A cysteine at the head of a glycine-rich loop marked the site on the target, a PTS EIIB type-2 domain-containing protein from Bacillota. The binder was a 64-residue minibinder with two helices joined by a loop.

Target sequence, which may be a single domain of the protein: MLKIVTVCGLGVGSSLIMKITVDNAMAQLGVKCNIEHWDMGTVKGKECDLIVTTNGFKKQFADQDNVVFVENIVDVNEMKKALKTYLEAKSLL

Starting binder: MSKEEKIEIIRIVIKVDKRALRITQRLQREGSEHNSPALLAAIATVFKIEIASDERMLNALLNN

Co-folded model of the target and the binder:
């Protein structure tokens, strides 16, 4: 089962909103996953298969290749497209 | 995490949250095929609260 971590800030609220968007997108893609929301201060310590975050944090995640970046954390269509592209590239779709 | 690293990250967080709020408010005006008006309003409220909290935290870090 794919372990996804969402992160978009130092607060829990926006990361949780991103988790909701990812939940909707992954359900539409038909892929089972476990999604946790974490803040920027704790995400580096989490074991996960995929990090979903925003374009604003590209520098902070530059050392990782398992990161999907989106511009709008509330846009299910954008999220679905980005996740589909990543999953197809990894042969997980 | 160092004080300087916290300041850098929280400035990014505020920028990200403000962008997300702007887009959420655009979706409220234009309509969204995925999110109801009530959900969009709740999301916008969460971002407004989080931005205010983040700005207070940034100010505290810069003044101490």
């Amino acid at each position: 089962m794919l372990k996804i971590v969402t992160v978009c800030g130092l607060g829990v609220g926006s990361s949780l909103i991103m988790k909701i968007t990812v939940d909707n997108a992954m359900a539409q893609l038909g892929v089972k996953c476990n999604i946790e929301h974490w803040d920027m201060g704790t995400v580096k310590g989490k074991e996960c298969d995929l990090i979903v975050t925003t374009n604003g944090f590209k520098k902070q995640f530059a050392d990782q290749d398992n990161v999907v970046f989106v511009e709008n954390i509330v846009d299910v269509n954008e999220m679905k497209k980005a996740l589909k592209t990543y999953l197809e590239a990894k042969s997980l779709l | 995490m160092s004080k300087e690293e916290k300041i850098e990250i929280i400035r990014i967080v505020i920028k990200v949250d403000k962008r997300a709020l702007r887009i959420t408010q655009r979706l409220q005006r234009e309509g969204s095929e995925h999110n109801s008006p009530a959900l969009l309003a709740a999301i916008a409220t969460v971002f407004k609260i989080e931005i205010a909290s983040d700005e207070r935290m940034l100010n505290a870090l810069l003044n101490n």

Every complex described here was modelled, and every outcome was predicted from those models rather than measured. Each variant was made from the incumbent, the best design up to that point, and compared with it. All mutations were in the binder.

## Variant 1: E8→K

E8→K, in the first helix, reduced predicted binding. The mutation reversed a charge, but neither the starting design nor the variant could be placed reliably on the target, so no contact could account for the loss. The starting design remained the incumbent.

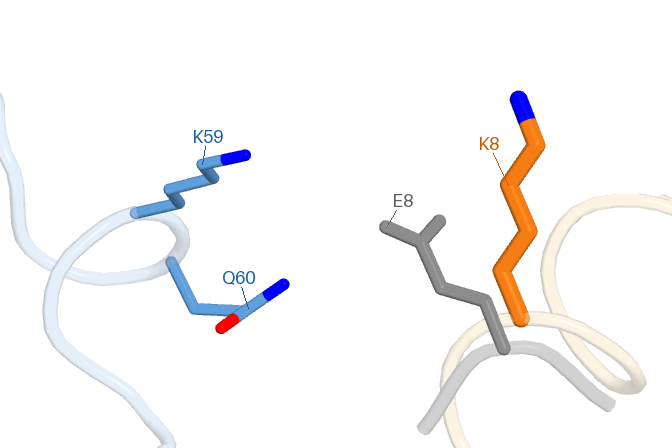
E8→K with target K59 and Q60; close-ups show the old side chain in gray, the new one in orange and target residues in blue. Dashes in these pictures mark polar contacts in a single prediction; some don't hold up in repeat predictions, and the text doesn't count them.

## Variant 2: H34→N

H34→N, in the connecting loop, left predicted binding essentially unchanged. Asparagine is smaller than histidine but can likewise donate and accept hydrogen bonds. The binder's placement was uncertain with either residue, and H34 stayed.

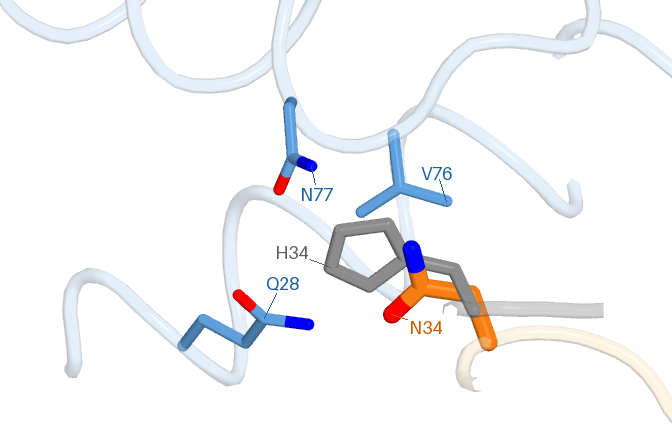
H34→N with target Q28, V76 and N77.

## Variant 3: I43→R

With I43→R, in the second helix, the binder was less likely to bind, by the model. A branched hydrocarbon gave way to a long, charged side chain that is costly to bury, though without a dependable complex that explanation was only a possibility. I43 was retained.

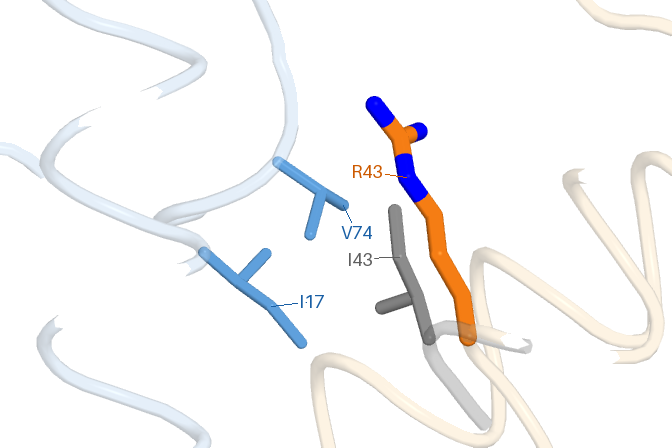
I43→R with target I17 and V74.

## Variant 4: K6→I

K6→I scored below the incumbent. It replaced a flexible, charged residue in the first helix with a stiffer, nonpolar one. Neither version settled into a clear binding position, so the cause was unresolved, and K6 stayed.

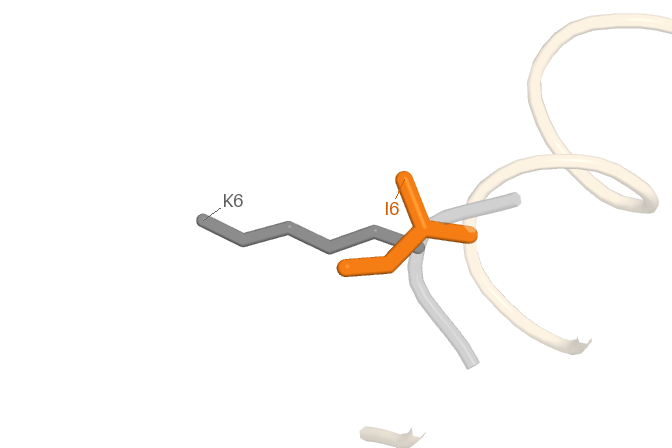
K6→I, with no target residue near enough to draw.

## Variant 5: R19→K

R19→K, also in the first helix, scored about level with the incumbent and was not kept. It preserved the positive charge while exchanging a guanidinium group for an amine. Both complexes were too uncertain for their contacts to be compared.

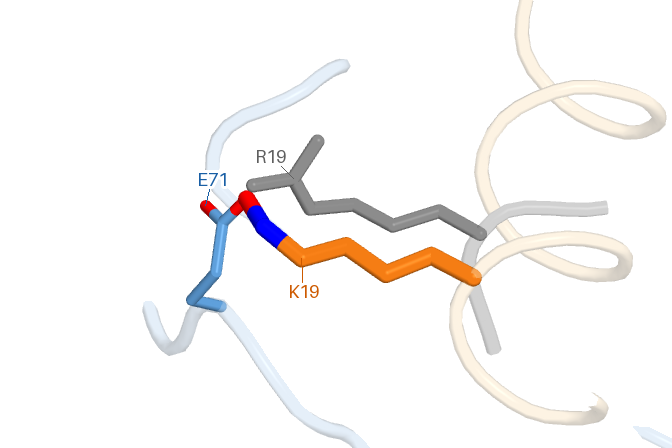
R19→K with target E71.

## Variant 6: E50→S

Predicted binding was much the same after E50→S. Serine shortened this second-helix side chain and removed its negative charge, but the binder still lacked a well-defined position on the target. E50 remained.

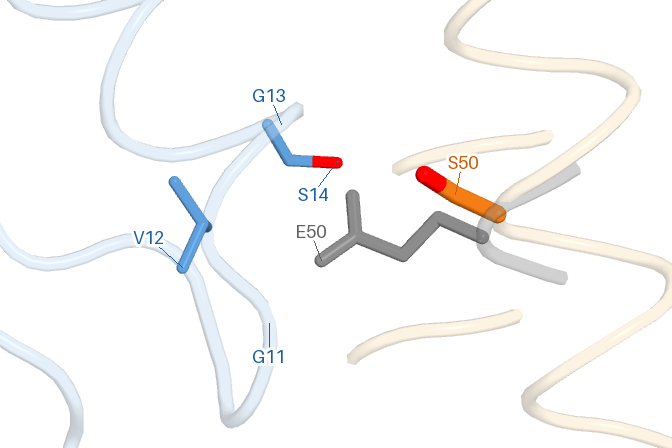
E50→S with target G11, V12, G13 and S14.

## Variant 7: T24→K

The modelled interaction got weaker with T24→K, and the mutation was dropped. A small polar residue in the first helix became long and positively charged. There were no trustworthy contacts, before or after, to explain the result.

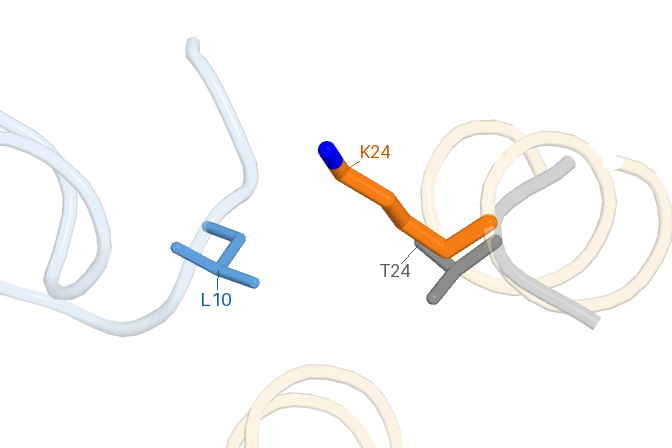
T24→K with target L10, the old binder superimposed on the new pose.

## Variant 8: H34→R

H34→R reduced predicted binding. Since asparagine had been tolerated at this loop position, arginine's length or charge was a likelier cause than the loss of histidine, although the binding geometry remained unsettled. The starting design was still the incumbent.

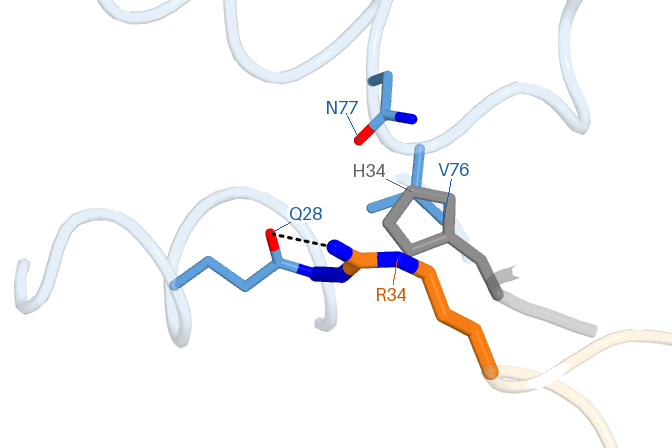
H34→R with target Q28, V76 and N77.

## Variant 9: V16→D

V16→D, in the first helix, improved the modelled interface. With valine the binder had no reliable placement. With aspartate it took up a defined position, in which D16 rested against target T54, a strand residue, and hydrogen-bonded to it. A carboxylate can accept a hydrogen bond from a threonine hydroxyl, which valine's side chain cannot, and this pairing plausibly helped to locate the helix. The variant became the incumbent.

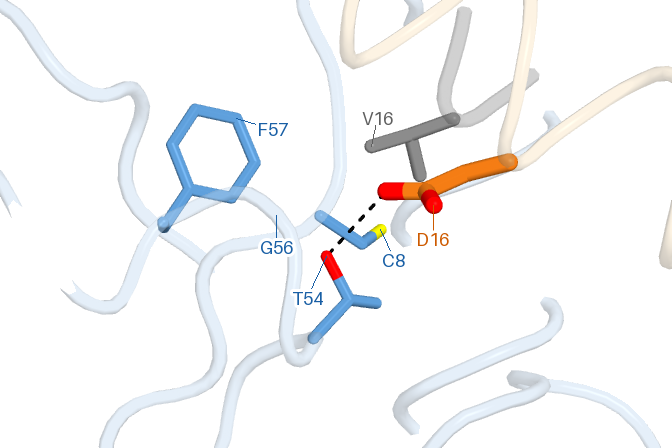
V16→D with target C8, T54, G56 and F57.

## Variant 10: F47→Y

F47→Y made the binder less likely to bind, by the model. From the second helix, F47 had nestled among target S14, I17, I73 and V74, a largely nonpolar patch. With tyrosine, the complex became uncertain again. The added hydroxyl may have crowded the patch or been buried without a hydrogen-bond partner. F47 was retained.

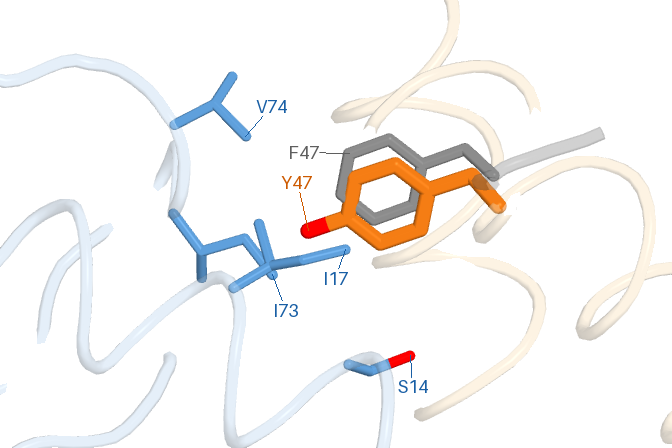
F47→Y with target S14, I17, I73 and V74.

## Variant 11: V13→A

The modelled interaction got much stronger with V13→A. In the first helix, V13 had pressed against target G9, whereas alanine only grazed target C8, G9 and F57. New contacts appeared elsewhere: binder M1 and K6 met target L10, and binder I9 met target G9. Valine had probably acted as a spacer, and trimming it let the binder's N-terminal stretch settle against the glycine-rich loop. The mutation was carried forward with V16→D.

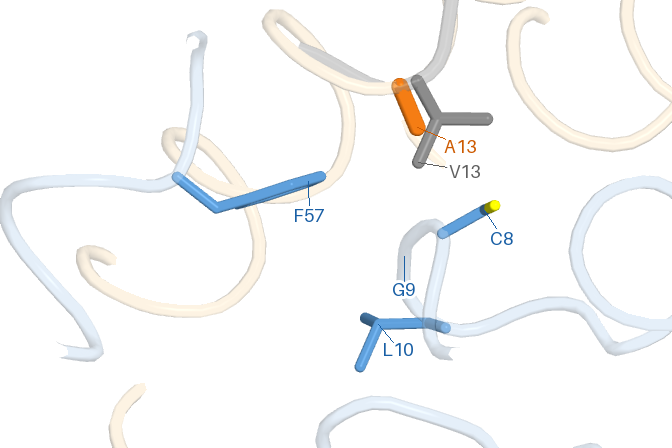
V13→A with target C8, G9, L10 and F57.

## Variant 12: R19→H

R19→H made no appreciable difference to predicted binding. Arginine had lain against target E71, forming a salt bridge with it and a hydrogen bond to its backbone. Histidine gave up those bonds but touched both target E71 and N72 and hydrogen-bonded to N72. One polar arrangement apparently compensated for the other, and R19 stayed.

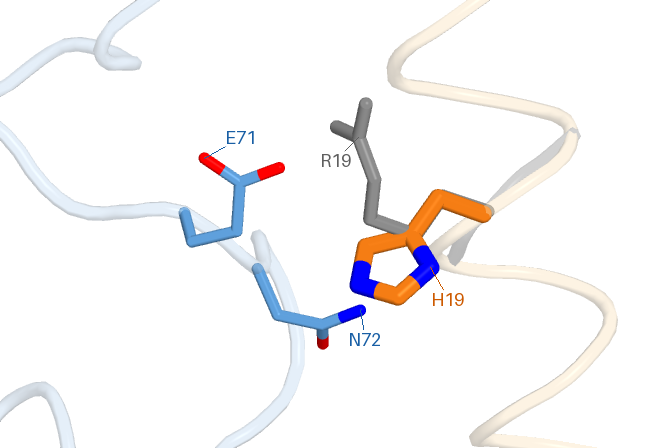
R19→H with target E71 and N72.

## Variant 13: N35→F

N35→F, in the connecting loop, improved predicted binding. Asparagine had hydrogen-bonded to target N24, while phenylalanine leaned on target V76 instead. An exposed hydrogen bond competes with water and often contributes little, so covering a nonpolar side chain with an aromatic ring may have been worth more. The mutation joined V13→A/V16→D in the incumbent.

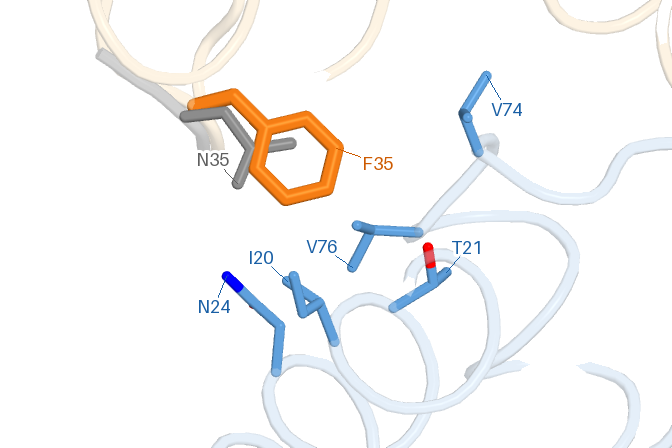
N35→F with target I20, T21, N24, V74 and V76.

## Variant 14: E33→H

With E33→H, the binder was about as likely to bind as before, by the model. The loop glutamate had only brushed target N77, and histidine made no lasting contact, so there seemed to be little at stake here. The mutation was not kept.

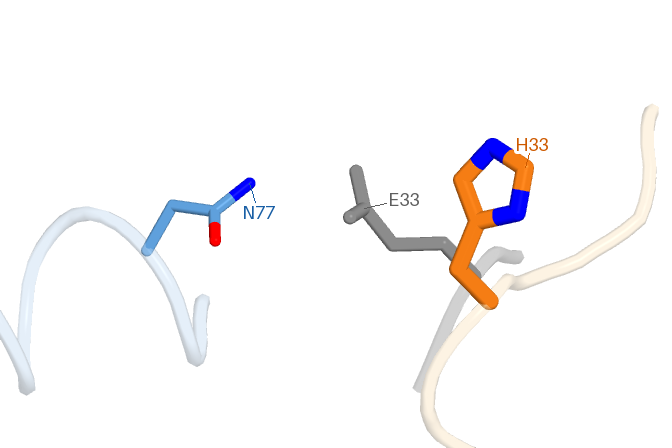
E33→H with target N77.

## Variant 15: E50→Q

E50→Q scored on a par with the incumbent. Glutamate had sat against target G13 and hydrogen-bonded to its backbone. Glutamine kept the bond without the close packing, and binder D17 gained a hydrogen bond to target S14. An amide can bond to backbone much as a carboxylate does, so the charge appeared dispensable. E50 stayed.

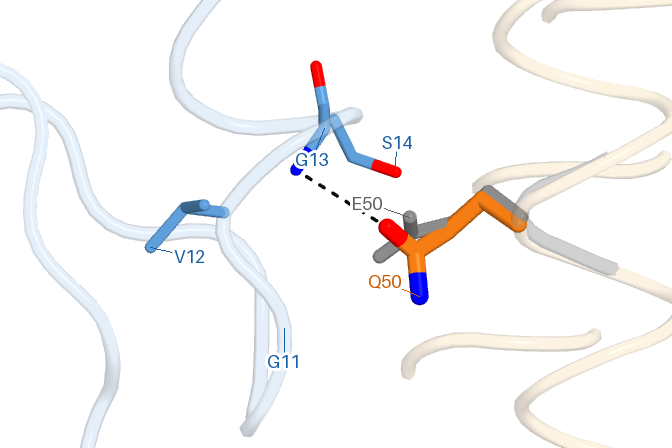
E50→Q with target G11, V12, G13 and S14.

## Variant 16: E8→N

The modelled interaction held roughly steady with E8→N. Glutamate's salt bridge to target K59 was lost, and the shorter asparagine scarcely reached target Q60. The bridge therefore seemed to add little. The earlier loss with lysine here might have reflected repulsion from target K59, though that complex was too uncertain to show it. E8 was retained.

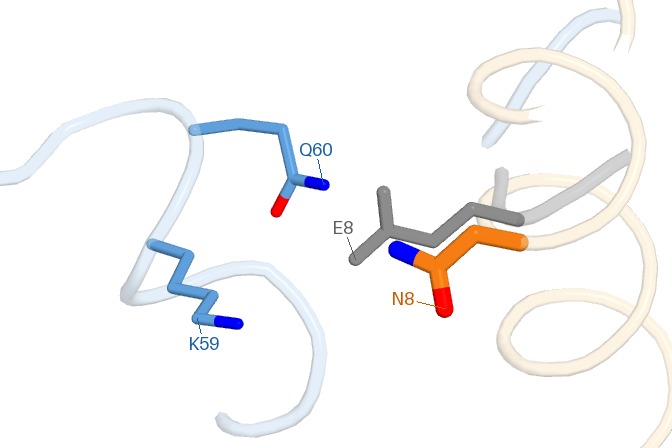
E8→N with target K59 and Q60.

## Variant 17: N59→S

N59→S left predicted binding about where it was. Neither residue, late in the second helix, made sustained contact with the target, which fitted a neutral exchange of small polar side chains. The incumbent stood.

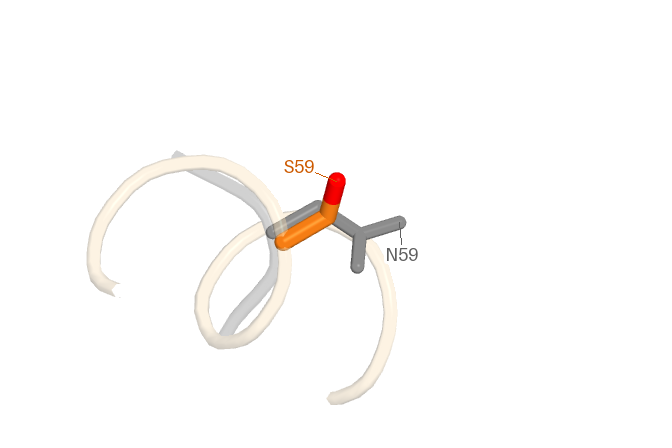
N59→S, with no target residue close enough to show.

## Variant 18: I10→K

The modelled interface deteriorated sharply with I10→K. In the first helix, isoleucine had made hydrophobic contact with target L10, and with lysine the binder could no longer be placed with confidence. A charged amine is poorly accommodated against leucine, which probably disrupted packing around the target's loop. The mutation was discarded.

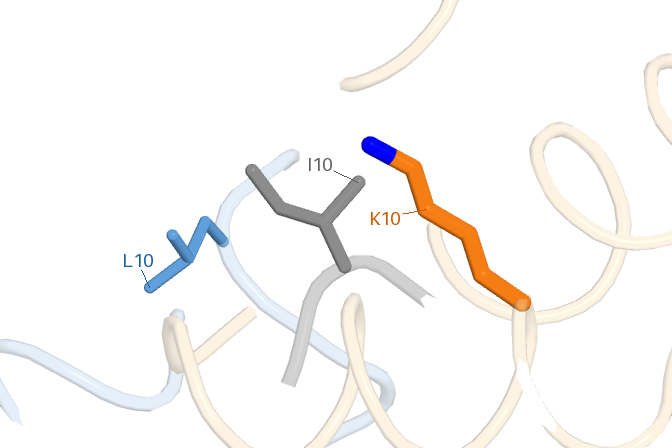
I10→K with target L10, the variant superimposed on the earlier design's pose.

## Variant 19: I10→W

I10→W left predicted binding effectively unchanged. Tryptophan maintained the contact with target L10 and extended to target G11. Elsewhere, binder D17 gained a hydrogen bond to target S14, while binder I9 lost contact with target M40 and binder E50 lost its bond to the backbone of target G13. Set beside the lysine result, this suggested that nonpolar character mattered more here than exact size. I10 stayed.

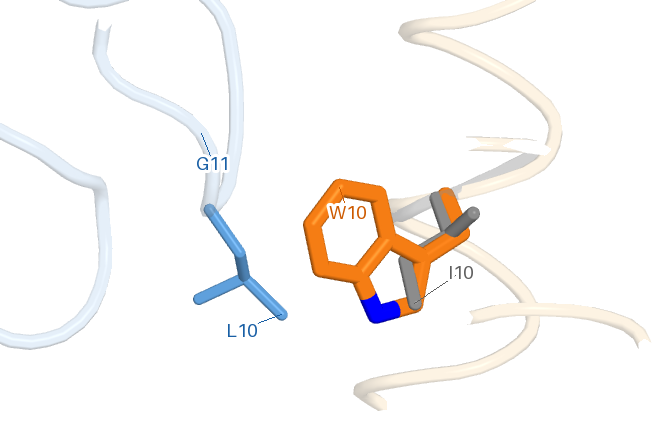
I10→W with target L10 and G11.

## The best design and what the predictions favored

The best design was variant 13, which carried V13→A/V16→D/N35→F. It scored far above the starting design, and its interface was predicted with confidence.

Final binder: MSKEEKIEIIRIAIKDDKRALRITQRLQREGSEHFSPALLAAIATVFKIEIASDERMLNALLNN

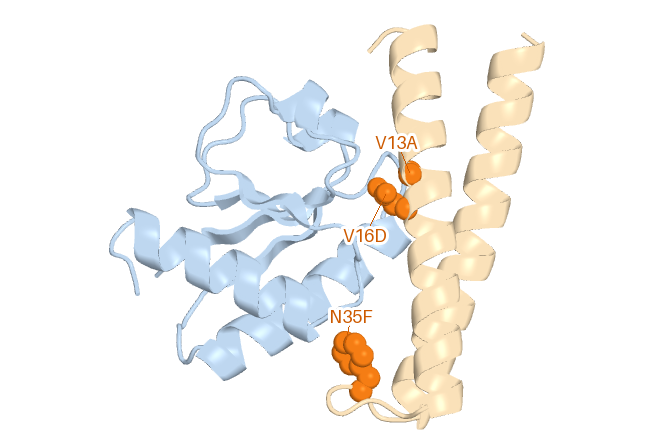
The whole final complex, with the target in pale blue, the binder in pale orange and side chains that differ from the start as orange spheres.

Along the binder's first helix, the predictions favored a small residue at position 13, opposite the target's glycine-rich loop, an aspartate at 16 to hydrogen-bond with target T54, and a hydrophobic residue at 10 against target L10. Binder M1, K6 and I9 also gathered around that leucine. Further packing came from binder I12 on target G56 and F57, binder A20 on target I73, and binder I23 on target N72 and V74, although these last three positions were never varied.

On the second helix, the models preferred phenylalanine to tyrosine at 47, in the patch around target I17, I73 and V74, with binder I43 and V46 also covering target I17. In the loop, they favored phenylalanine at 35 against target V76, next to binder H34 and its hydrogen bonds to target N24, Q28 and N77. The charged binder residues E8, R19 and E50 could each give way to a neutral polar one at little predicted cost.

The predictions argued against extra bulk at binder position 13, valine at 16, a hydroxyl on the ring at 47 and, most strongly, lysine at 10. With less structural support, they also disfavored positive charges at 8, 24, 34 and 43, and isoleucine at 6.